User: The target is a glycosyltransferase domain-containing protein from Burkholderiales, possibly just one domain of it, and the binder is a 68-residue minibinder.

Target sequence: MPGDGTWLHKQASNSDLSPRRNARRHKILSQDYTDTQYSIWVDSNVALRVPAAVLVDEYLHSSDIAVFSHSSRSCTYEEAKRCMELEIDSSDLMSGQMEKYRADSFPENYGLAETTVVVRRNSARVSGFNARWWAEVCQHSVRDQLSFMYVVRSTNLAVHFIRPTKYLNSHFSITNRPAGRERISLI

Starting binder: MSVEITNKIYKEGNKLTAIFILRSADKEDLQEFVDELKDEFKDAVTYFFLPNNVAIVKITVDISDVLQ

Folding the sequences together gives this model.
């Protein structure tokens, strides 16, 4: 791949990204947008009820990254099936992604993240994870939850699962949901 | 259209309860939000639609099930 697979990959991810993938870049590649020791991503319909430092102190004591544990599913494959039923992304893309993961022996019931909040240590290890996670989103479905645990496993990242879910968690509140056809993300 | 949301969380004994008060000019947007919560929490959800495009949703779970 001279000129080459690495170069073309960077060019394609910058120039060919859909609007949804471009929006995910800000979420996933946190190291490109902040140089602080920590970062917290929060979706637009979620607000913090506590200072950000409280989340860092509670969630990142012995972990590199913290995300919600999904409240109803613990399997990436079952999440993909649900996403296809809801037509959240291309069924062809999600099916191909799951075939790759099965070929790599990615286990059923490995856990499932809900990524409307992502608390991270801005370390070299996390930057490497973010890059791998971004690569999956660029190559496959834009539903970053489908690749999150796959990349966690392949990078052996230490993850803290936040419990309970944002709807039941005293550290967060749900703010006004924008009107529209794209209100699908709780799955 | 959007859904205006107020939510509060209570602990009583071994139960954790969230109550959502929802308001929208569009009843279909209210229904969509309620349906999303029903899909996620199944039989833990109790809900009521009220006049003037208001909905109330109550979710009750055992604290031991959520480990927080």
């Amino acid at each position: 791949m001279p000129g080459d697979g690495t170069w073309l990959h960077k060019q394609a991810s910058n120039s060919d990204l859909s609007p949804r993938r471009n929006a995910r870049r800000h979420k996933i590649l946190s190291q490109d947008y902040t140089d602080t020791q920590y970062s917290i991503w929060v979706d637009s319909n979620v607000a913090l009820r506590v200072p950000a430092a409280v989340l860092v102190d509670e969630y990142l004591h012995s972990s590199d990254i913290a995300v919600f544990s999904h409240s109803s599913r613990s399997c990436t494959y079952e999440e993909a099936k649900r996403c296809m039923e809801l037509e959240i992304d291309s069924s062809d893309l999600m099916s191909g992604q799951m075939e790759k993961y099965r070929a790599d022996s990615f286990p059923e019931n490995y856990g499932l993240a809900e990524t409307t909040v992502v608390v991270r240590r801005n370390s070299a290890r996390v930057s490497g994870f973010n890059a791998r996670w971004w690569a999956e989103v660029c190559q496959h479905s834009v539903r970053d939850q489908l690749s999150f645990m796959y990349v966690v496993r392949s990078t052996n990242l230490a993850v803290h699962f936040i419990r309970p879910t944002k709807y039941l968690n005293s550290h967060f509140s749900i703010t006004n949901r924008p009107a529209g056809r794209e209100r699908i993300s709780l799955i | 259209m959007s859904v205006e949301i107020t939510n509060k969380i209570y602990k009583e004994g071994n139960k954790l309860t969230a109550i959502f008060i929802l308001r929208s000019a569009d009843k279909e947007d209210l229904q969509e939000f309620v349906d999303e919560l029903k899909d996620e929490f199944k039989d833990a959800v109790t809900y009521f639609f009220l006049p003037n495009n208001v909905a109330i949703v109550k979710i009750t779970v055992d604290i031991s099930d959520v480990l927080q």

Where does the binder sit?

Model: Mostly on the target's stretch from Arg163 to Gly180, which includes a helical turn bearing Tyr167 and Leu168 and a short strand bearing Ile174. The binder's strands and helix pack against these, with polar contacts to the target's Arg49, Ser71, Arg82 and Arg177 around them. Nothing here is measured in a lab: structures and outcomes alike are computed predictions. Each mutant is compared with the baseline, the best binder so far.

User: Take phenylalanine in place of Leu16, a residue in the binder's second strand that packs against target Leu168. Does the mutant gain or lose affinity?

Model: It is predicted to lose affinity, so the baseline stays. No reliable binding pose emerges. A rigid aromatic ring may fit poorly where a branched aliphatic side chain meets Leu168.

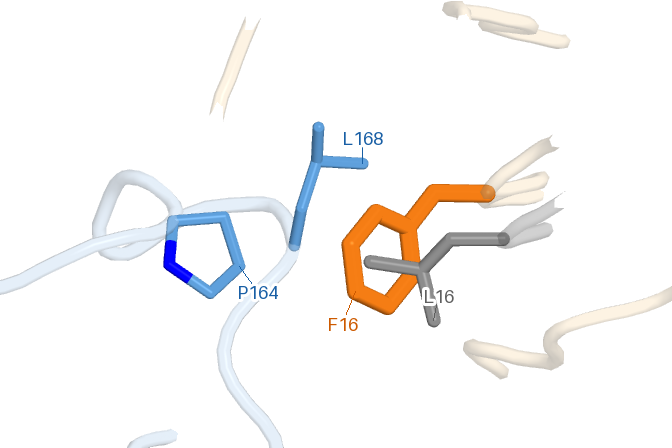
Phenylalanine in place of Leu16 near target Pro164 and Leu168, with the old side chain gray, the new one orange and target residues blue. Only one of the repeated predictions is pictured each time, with dashes for its possible hydrogen bonds; the text follows the consensus of the predictions, so the two can differ.

User: Leu67, in the binder's tail, only grazes target Arg163. How does methionine in its place rank?

Model: Above the baseline in the prediction, so it is carried forward. Met67 packs against both Arg163 and Pro164 of the target. Its longer, flexible chain probably reaches the proline ring and the arginine's hydrocarbon stem more easily.

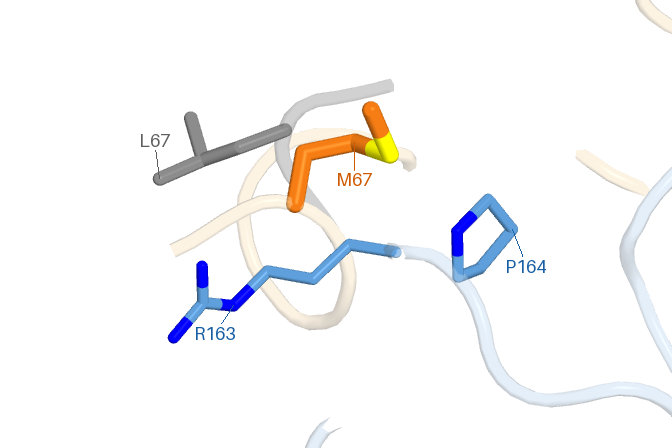
Methionine in place of Leu67, with target Arg163 and Pro164.

User: The binder's Gln68 has a backbone hydrogen bond to target Arg163. Will arginine in its place engage the target more strongly?

Model: No, about as strongly by the prediction, and Gln68 stays. Arginine makes the same backbone bond, which suggests that neither side chain contributes much.

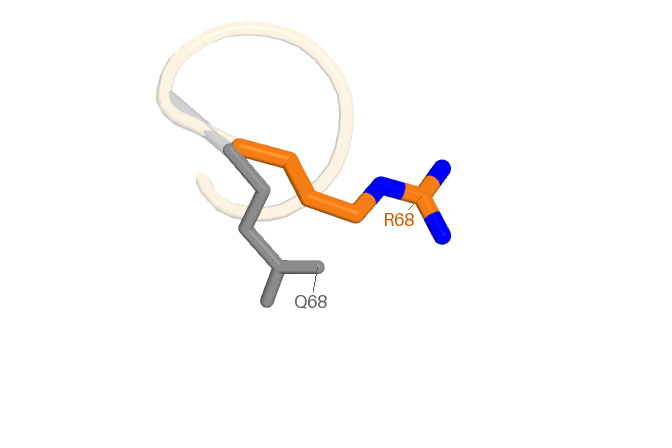
Arginine in place of Gln68, with no target residue close enough to be drawn.

User: Now tyrosine in place of both Asn7 and Val66. Asn7, in the first strand, hydrogen-bonds to target Arg49, and Val66, in the tail, packs on target Pro164. Does this hurt binding?

Model: Yes, predicted binding suffers badly, and the baseline stands. The mutant has no dependable pose. Either ring could disrupt the fit of the smaller residue it replaces, but their effects cannot be separated.

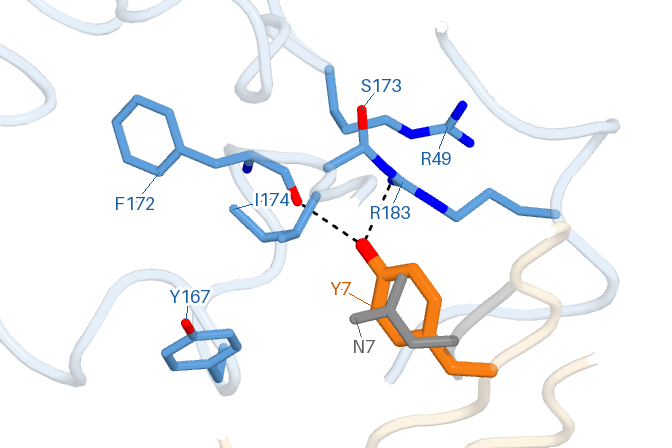
Tyrosine in place of Asn7, with target residues including Arg49, Tyr167 and Ile174.

User: Consider tyrosine in place of Leu16, phenylalanine in place of Ala18 and tryptophan in place of Phe33. Leu16 rests on target Leu168, its strand neighbor Ala18 brushes target Tyr167 and Leu168, and Phe33, in the helix, brushes target Tyr167 and Ile174. Better, worse or a tie?

Model: Far worse, as computed, so none is kept. The complex cannot be modelled with confidence. All three add bulk to the same face and may overfill it. A ring at position 16 also fares poorly alone, though the other mutations may contribute.

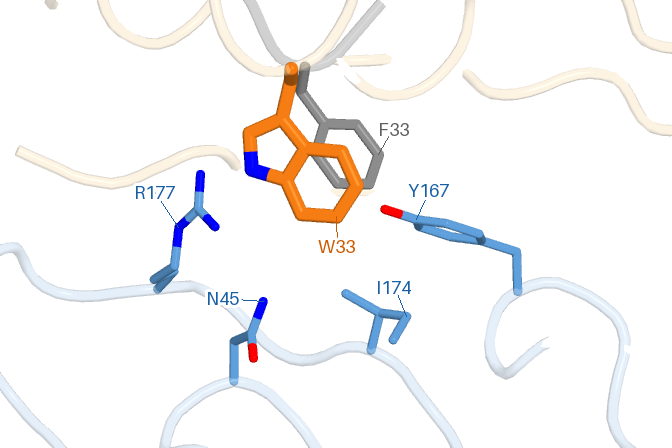
Tryptophan in place of Phe33, with target Asn45, Tyr167, Ile174 and Arg177.

User: Another mutant has arginine in place of Ala18, methionine in place of Phe20, isoleucine in place of Leu37 and glutamine in place of Asp39. Ala18 lightly touches target Tyr167 and Leu168, Phe20 in the strand and Leu37 in the helix pack on Tyr167, and Asp39 forms a salt bridge with target Arg82. Is affinity gained or lost?

Model: A large loss is predicted, with no convincing pose, and the baseline is unchanged. The mutant puts a charge by a hydrophobic patch, reshapes the packing around Tyr167 and removes an acid that pairs with Arg82. Any of these could be responsible.

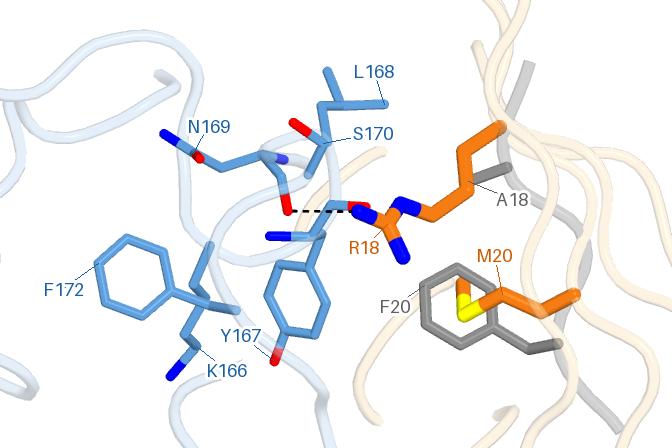
Arginine in place of Ala18 and methionine in place of Phe20, with target residues including Tyr167, Leu168 and Phe172.

User: In the first strand, Glu4 just reaches target Asn176, and Ile9 packs on target Leu168 and Asn169. Where does a mutant with valine in place of Glu4 and proline in place of Ile9 rank?

Model: It is predicted to rank above the baseline and replaces it. Val4 packs along target Ile174, Thr175 and Asn176, while Pro9 keeps the isoleucine's contacts. The binder's Lys8 now touches target Ser170, although Ile5 leaves target Ile174 and Asn7 loses a hydrogen bond to target Arg49. Valine favors strands and may suit this surface better than glutamate, but neither mutation is isolated.

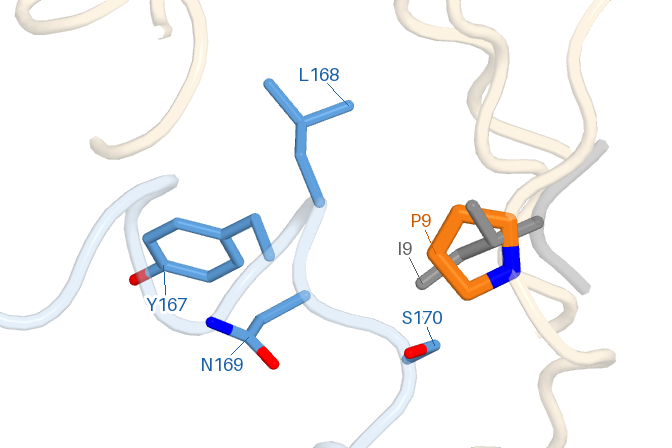
Proline in place of Ile9, with target Tyr167, Leu168, Asn169 and Ser170.

User: Take leucine in place of Ser2, histidine in place of Asn7, valine in place of Thr17 and asparagine in place of Glu40. Ser2, in the opening loop, touches target Asn176, Asn7 skims target Arg49, and Thr17, in the second strand, has no lasting contact. Glu40, in the helix, hydrogen-bonds to target Ser71 and packs on it and Tyr167. Will the binder engage more strongly?

Model: Yes, more strongly in the prediction, and all four carry forward. Leu2 packs on target Arg177 and bonds to it backbone to backbone. Asn40 keeps the packing and hydrogen bond with Ser71 and adds a backbone bond. His7 only skims Arg49, and Val17 grazes target Leu168. The binder's Met1 and Val4 gain contacts with target Asn176, and Asp29 with target Ala179. Better anchoring of the binder's N-terminus and helix is a plausible reason, though no single mutation can be credited.

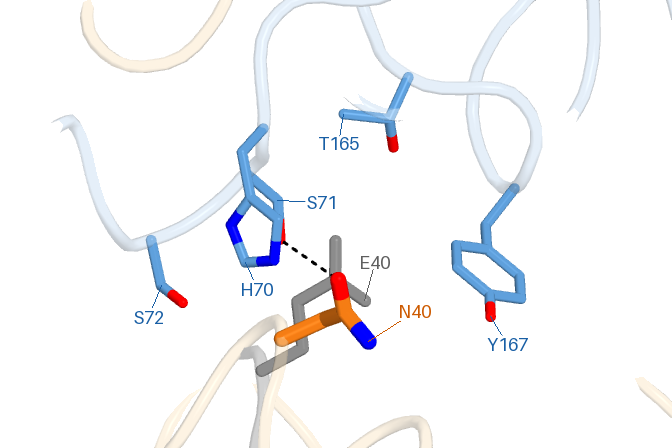
Asparagine in place of Glu40, with target residues including Ser71, Ser72 and Tyr167.

User: What about phenylalanine in place of Thr6 and tyrosine in place of both Leu16 and Phe41? Thr6, in the first strand, lightly touches target Arg49, Ser173 and Ile174. Leu16 lies against target Leu168, and Phe41, in the helix, against target Ser71, Tyr167 and Leu168. Is binding hurt?

Model: Yes, severely according to the prediction, so the baseline holds. No trustworthy pose is found. The aromatic ring at position 16 is again a suspect, but a hydroxyl buried at 41 or extra bulk at 6 could also matter.

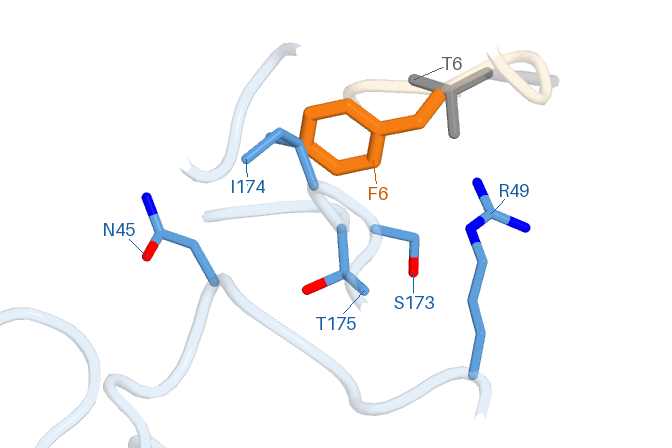
Phenylalanine in place of Thr6, laid onto the baseline's pose, with target residues including Arg49, Ser173 and Ile174.

User: Now glutamate in place of Thr6, valine in place of Ile19 and tryptophan in place of the binder's Phe49. Thr6 has those same light contacts, while the other two, in the second and third strands, have no stable ones. Better, worse or a tie?

Model: Better, as modelled, making this the baseline. None of the new side chains holds a steady target contact, so they do not directly explain the gain. The binder's His7, however, now packs on target Tyr167 and Ser173 and hydrogen-bonds to the Tyr167 backbone. Meanwhile Leu16 leaves target Leu168, Val66 loosens from target Pro164, and Asp29 loses a bond to the backbone of target Gly180. The mutations may act indirectly, by shifting how the sheet sits.

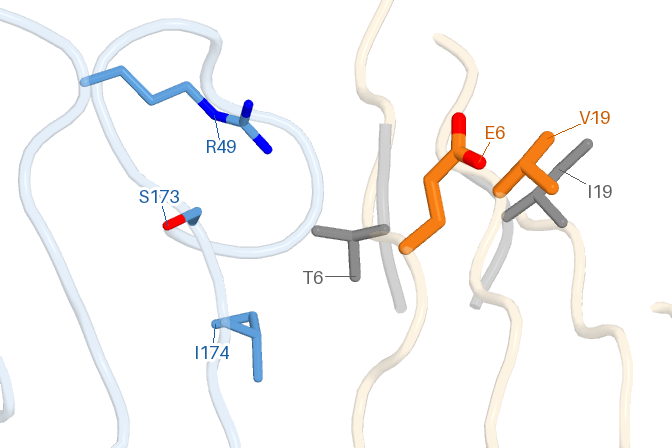
Glutamate in place of Thr6 and valine in place of Ile19, with target Arg49, Ser173 and Ile174.

User: Met67 packs against target Arg163 and Pro164. Does aspartate in its place gain or lose affinity?

Model: It loses a great deal of predicted affinity, and Met67 stays. No credible pose remains. An acid beside arginine might look attractive, but leucine, methionine and aspartate together suggest that this position needs nonpolar reach more than charge.

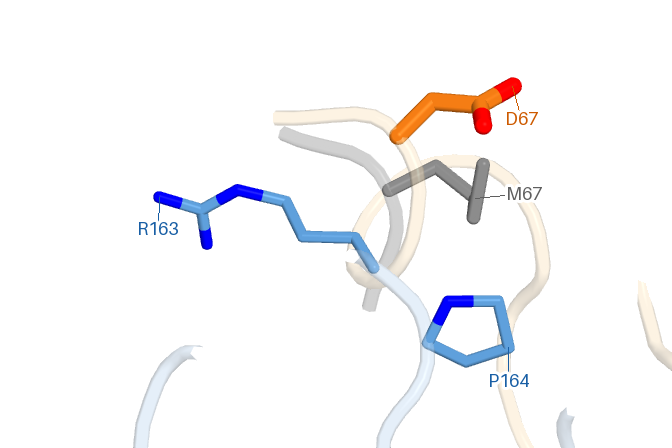
Aspartate in place of Met67, laid onto the baseline's pose, with target Arg163 and Pro164.

User: Try glutamine in place of Pro9 and tryptophan in place of both Val66 and Gln68. Pro9 packs on target Arg49, Leu168 and Asn169, Val66 grazes target Arg163 and Pro164, and Gln68 has its backbone bond to Arg163. How does this rank?

Model: Below the baseline in predicted binding, so it is dropped. Gln9 hydrogen-bonds to Arg49 and to the target backbone at Lys166, Tyr167, Asn169 and Phe172, and still touches Leu168. Trp66 packs on Pro164, but Trp68 has no steady contact, Met67 comes away from Arg163 and Pro164, and Asn40 stops packing on target Ser71. The bulky tail may cost more than the new bonds return, though glutamine's own effect is unknown.

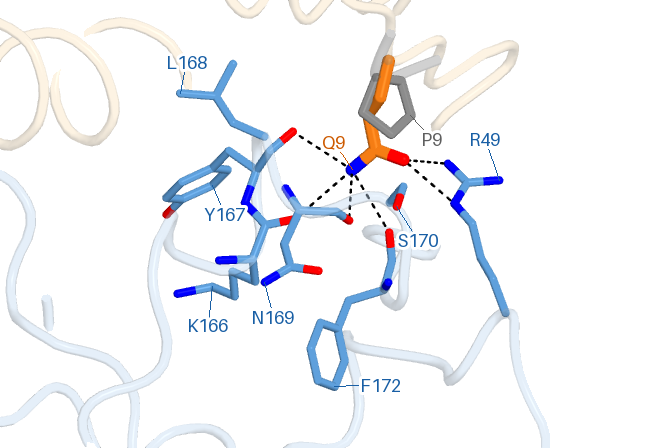
Glutamine in place of Pro9, with target residues including Arg49, Lys166, Tyr167, Asn169 and Phe172.

User: Consider glycine in place of Leu2, serine in place of Val3, glutamate in place of Asp29 and isoleucine in place of Val61. Leu2 packs on and bonds to target Arg177, Val3 brushes target Asn176, Asp29 in the helix touches target Ala179, and Val61 in the fourth strand packs on target Leu168. Will engagement be stronger?

Model: No, it is predicted to be much weaker, without a reliable pose, and the baseline remains. Glycine and serine may leave the N-terminus too floppy to lie along Arg177, but the two enlarged side chains could share the blame.

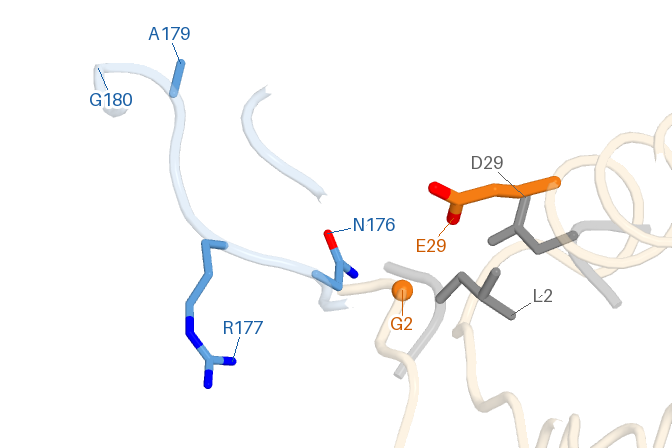
Glycine in place of Leu2 and glutamate in place of Asp29, with target Asn176, Arg177, Ala179 and Gly180.

User: Leu37 packs against target Tyr167 from the helix. Does tryptophan in its place hurt binding?

Model: Yes, the predicted harm is large, and Leu37 is retained. Trp37 still packs on Tyr167, and Leu16 and Val66 regain target Leu168 and Pro164, respectively. But the binder's Ala18 loses Leu168, Asp29 loses target Ala179, and Phe33 loses target Ile174. The large ring probably shifts the helix out of its seat.

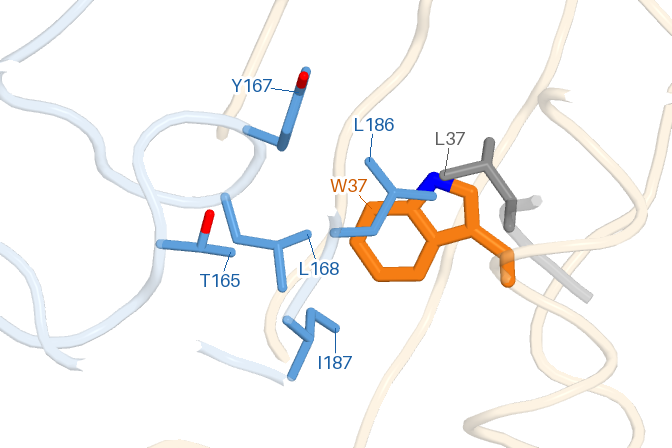
Tryptophan in place of Leu37, with the old binder laid onto the new pose and target residues including Thr165, Tyr167 and Leu168.

User: Ile59, in the fourth strand, packs on target Leu168. With tyrosine in its place, is the mutant better, worse or tied?

Model: Far worse by the prediction, so Ile59 stays. Tyr59 packs on target Tyr167 and Leu168 and hydrogen-bonds to the Tyr167 backbone. His7 also gains a bond to target Arg49, and the binder's Lys42 moves away from the like charge of target Arg73. These changes look favorable and do not explain the loss. Tyrosine may strain the binder's core.

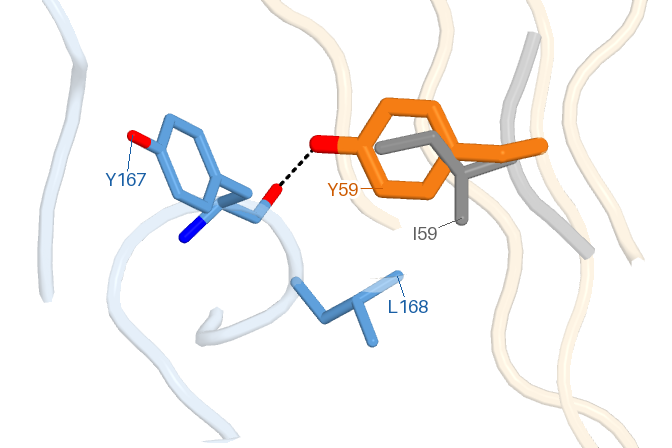
Tyrosine in place of Ile59, with target Tyr167 and Leu168.

User: Which design is best overall?

Model: The one carrying Leu2, Val4, Glu6, His7, Pro9, Val17, Val19, Asn40, Trp49 and Met67. Its predicted binding is far better than the starting binder's, and its interface is modelled with confidence.

Final sequence: MLVVIEHKPYKEGNKLVAVFILRSADKEDLQEFVDELKDNFKDAVTYFWLPNNVAIVKITVDISDVMQ

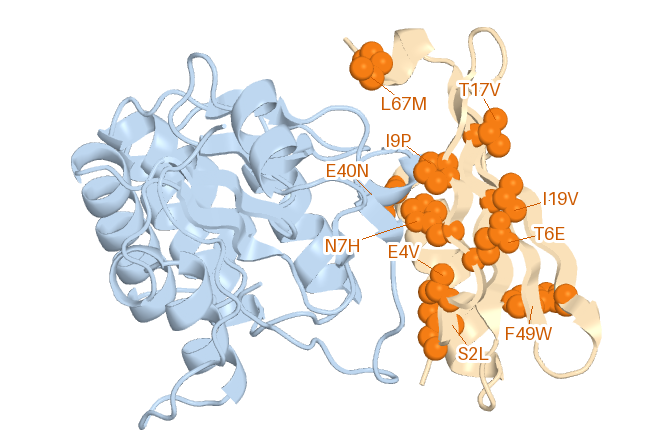
The final complex, with the target pale blue, the binder pale orange and side chains that differ from the start as orange spheres.

User: So what does this target want from a binder?

Model: The predictions favor a snug hydrophobic face around the target's Tyr167 and Leu168, supplied by the binder's Pro9, Ala18, Phe20, Leu37, Phe41, Ile59 and Val61. They also favor an N-terminus lying along target Ile174 to Arg177, with nonpolar Leu2 and Val4 making backbone bonds and His7 bonding to the target backbone. At the other end, a long nonpolar side chain at 67 suits target Arg163 and Pro164.

Around the rim, the best design pairs Glu36 with target Arg177, Asp39 with target Arg73 and Arg82, and neutral Asn40 with target Ser71, though none of these is tested alone.

The predictions argue against aromatic rings at binder positions 16, 37 and 59 and aspartate at 67. Rings at 66 are also suspect, but appear only alongside other mutations. Extra contacts or hydrogen bonds are no guarantee of better predicted binding, especially when they come with added bulk.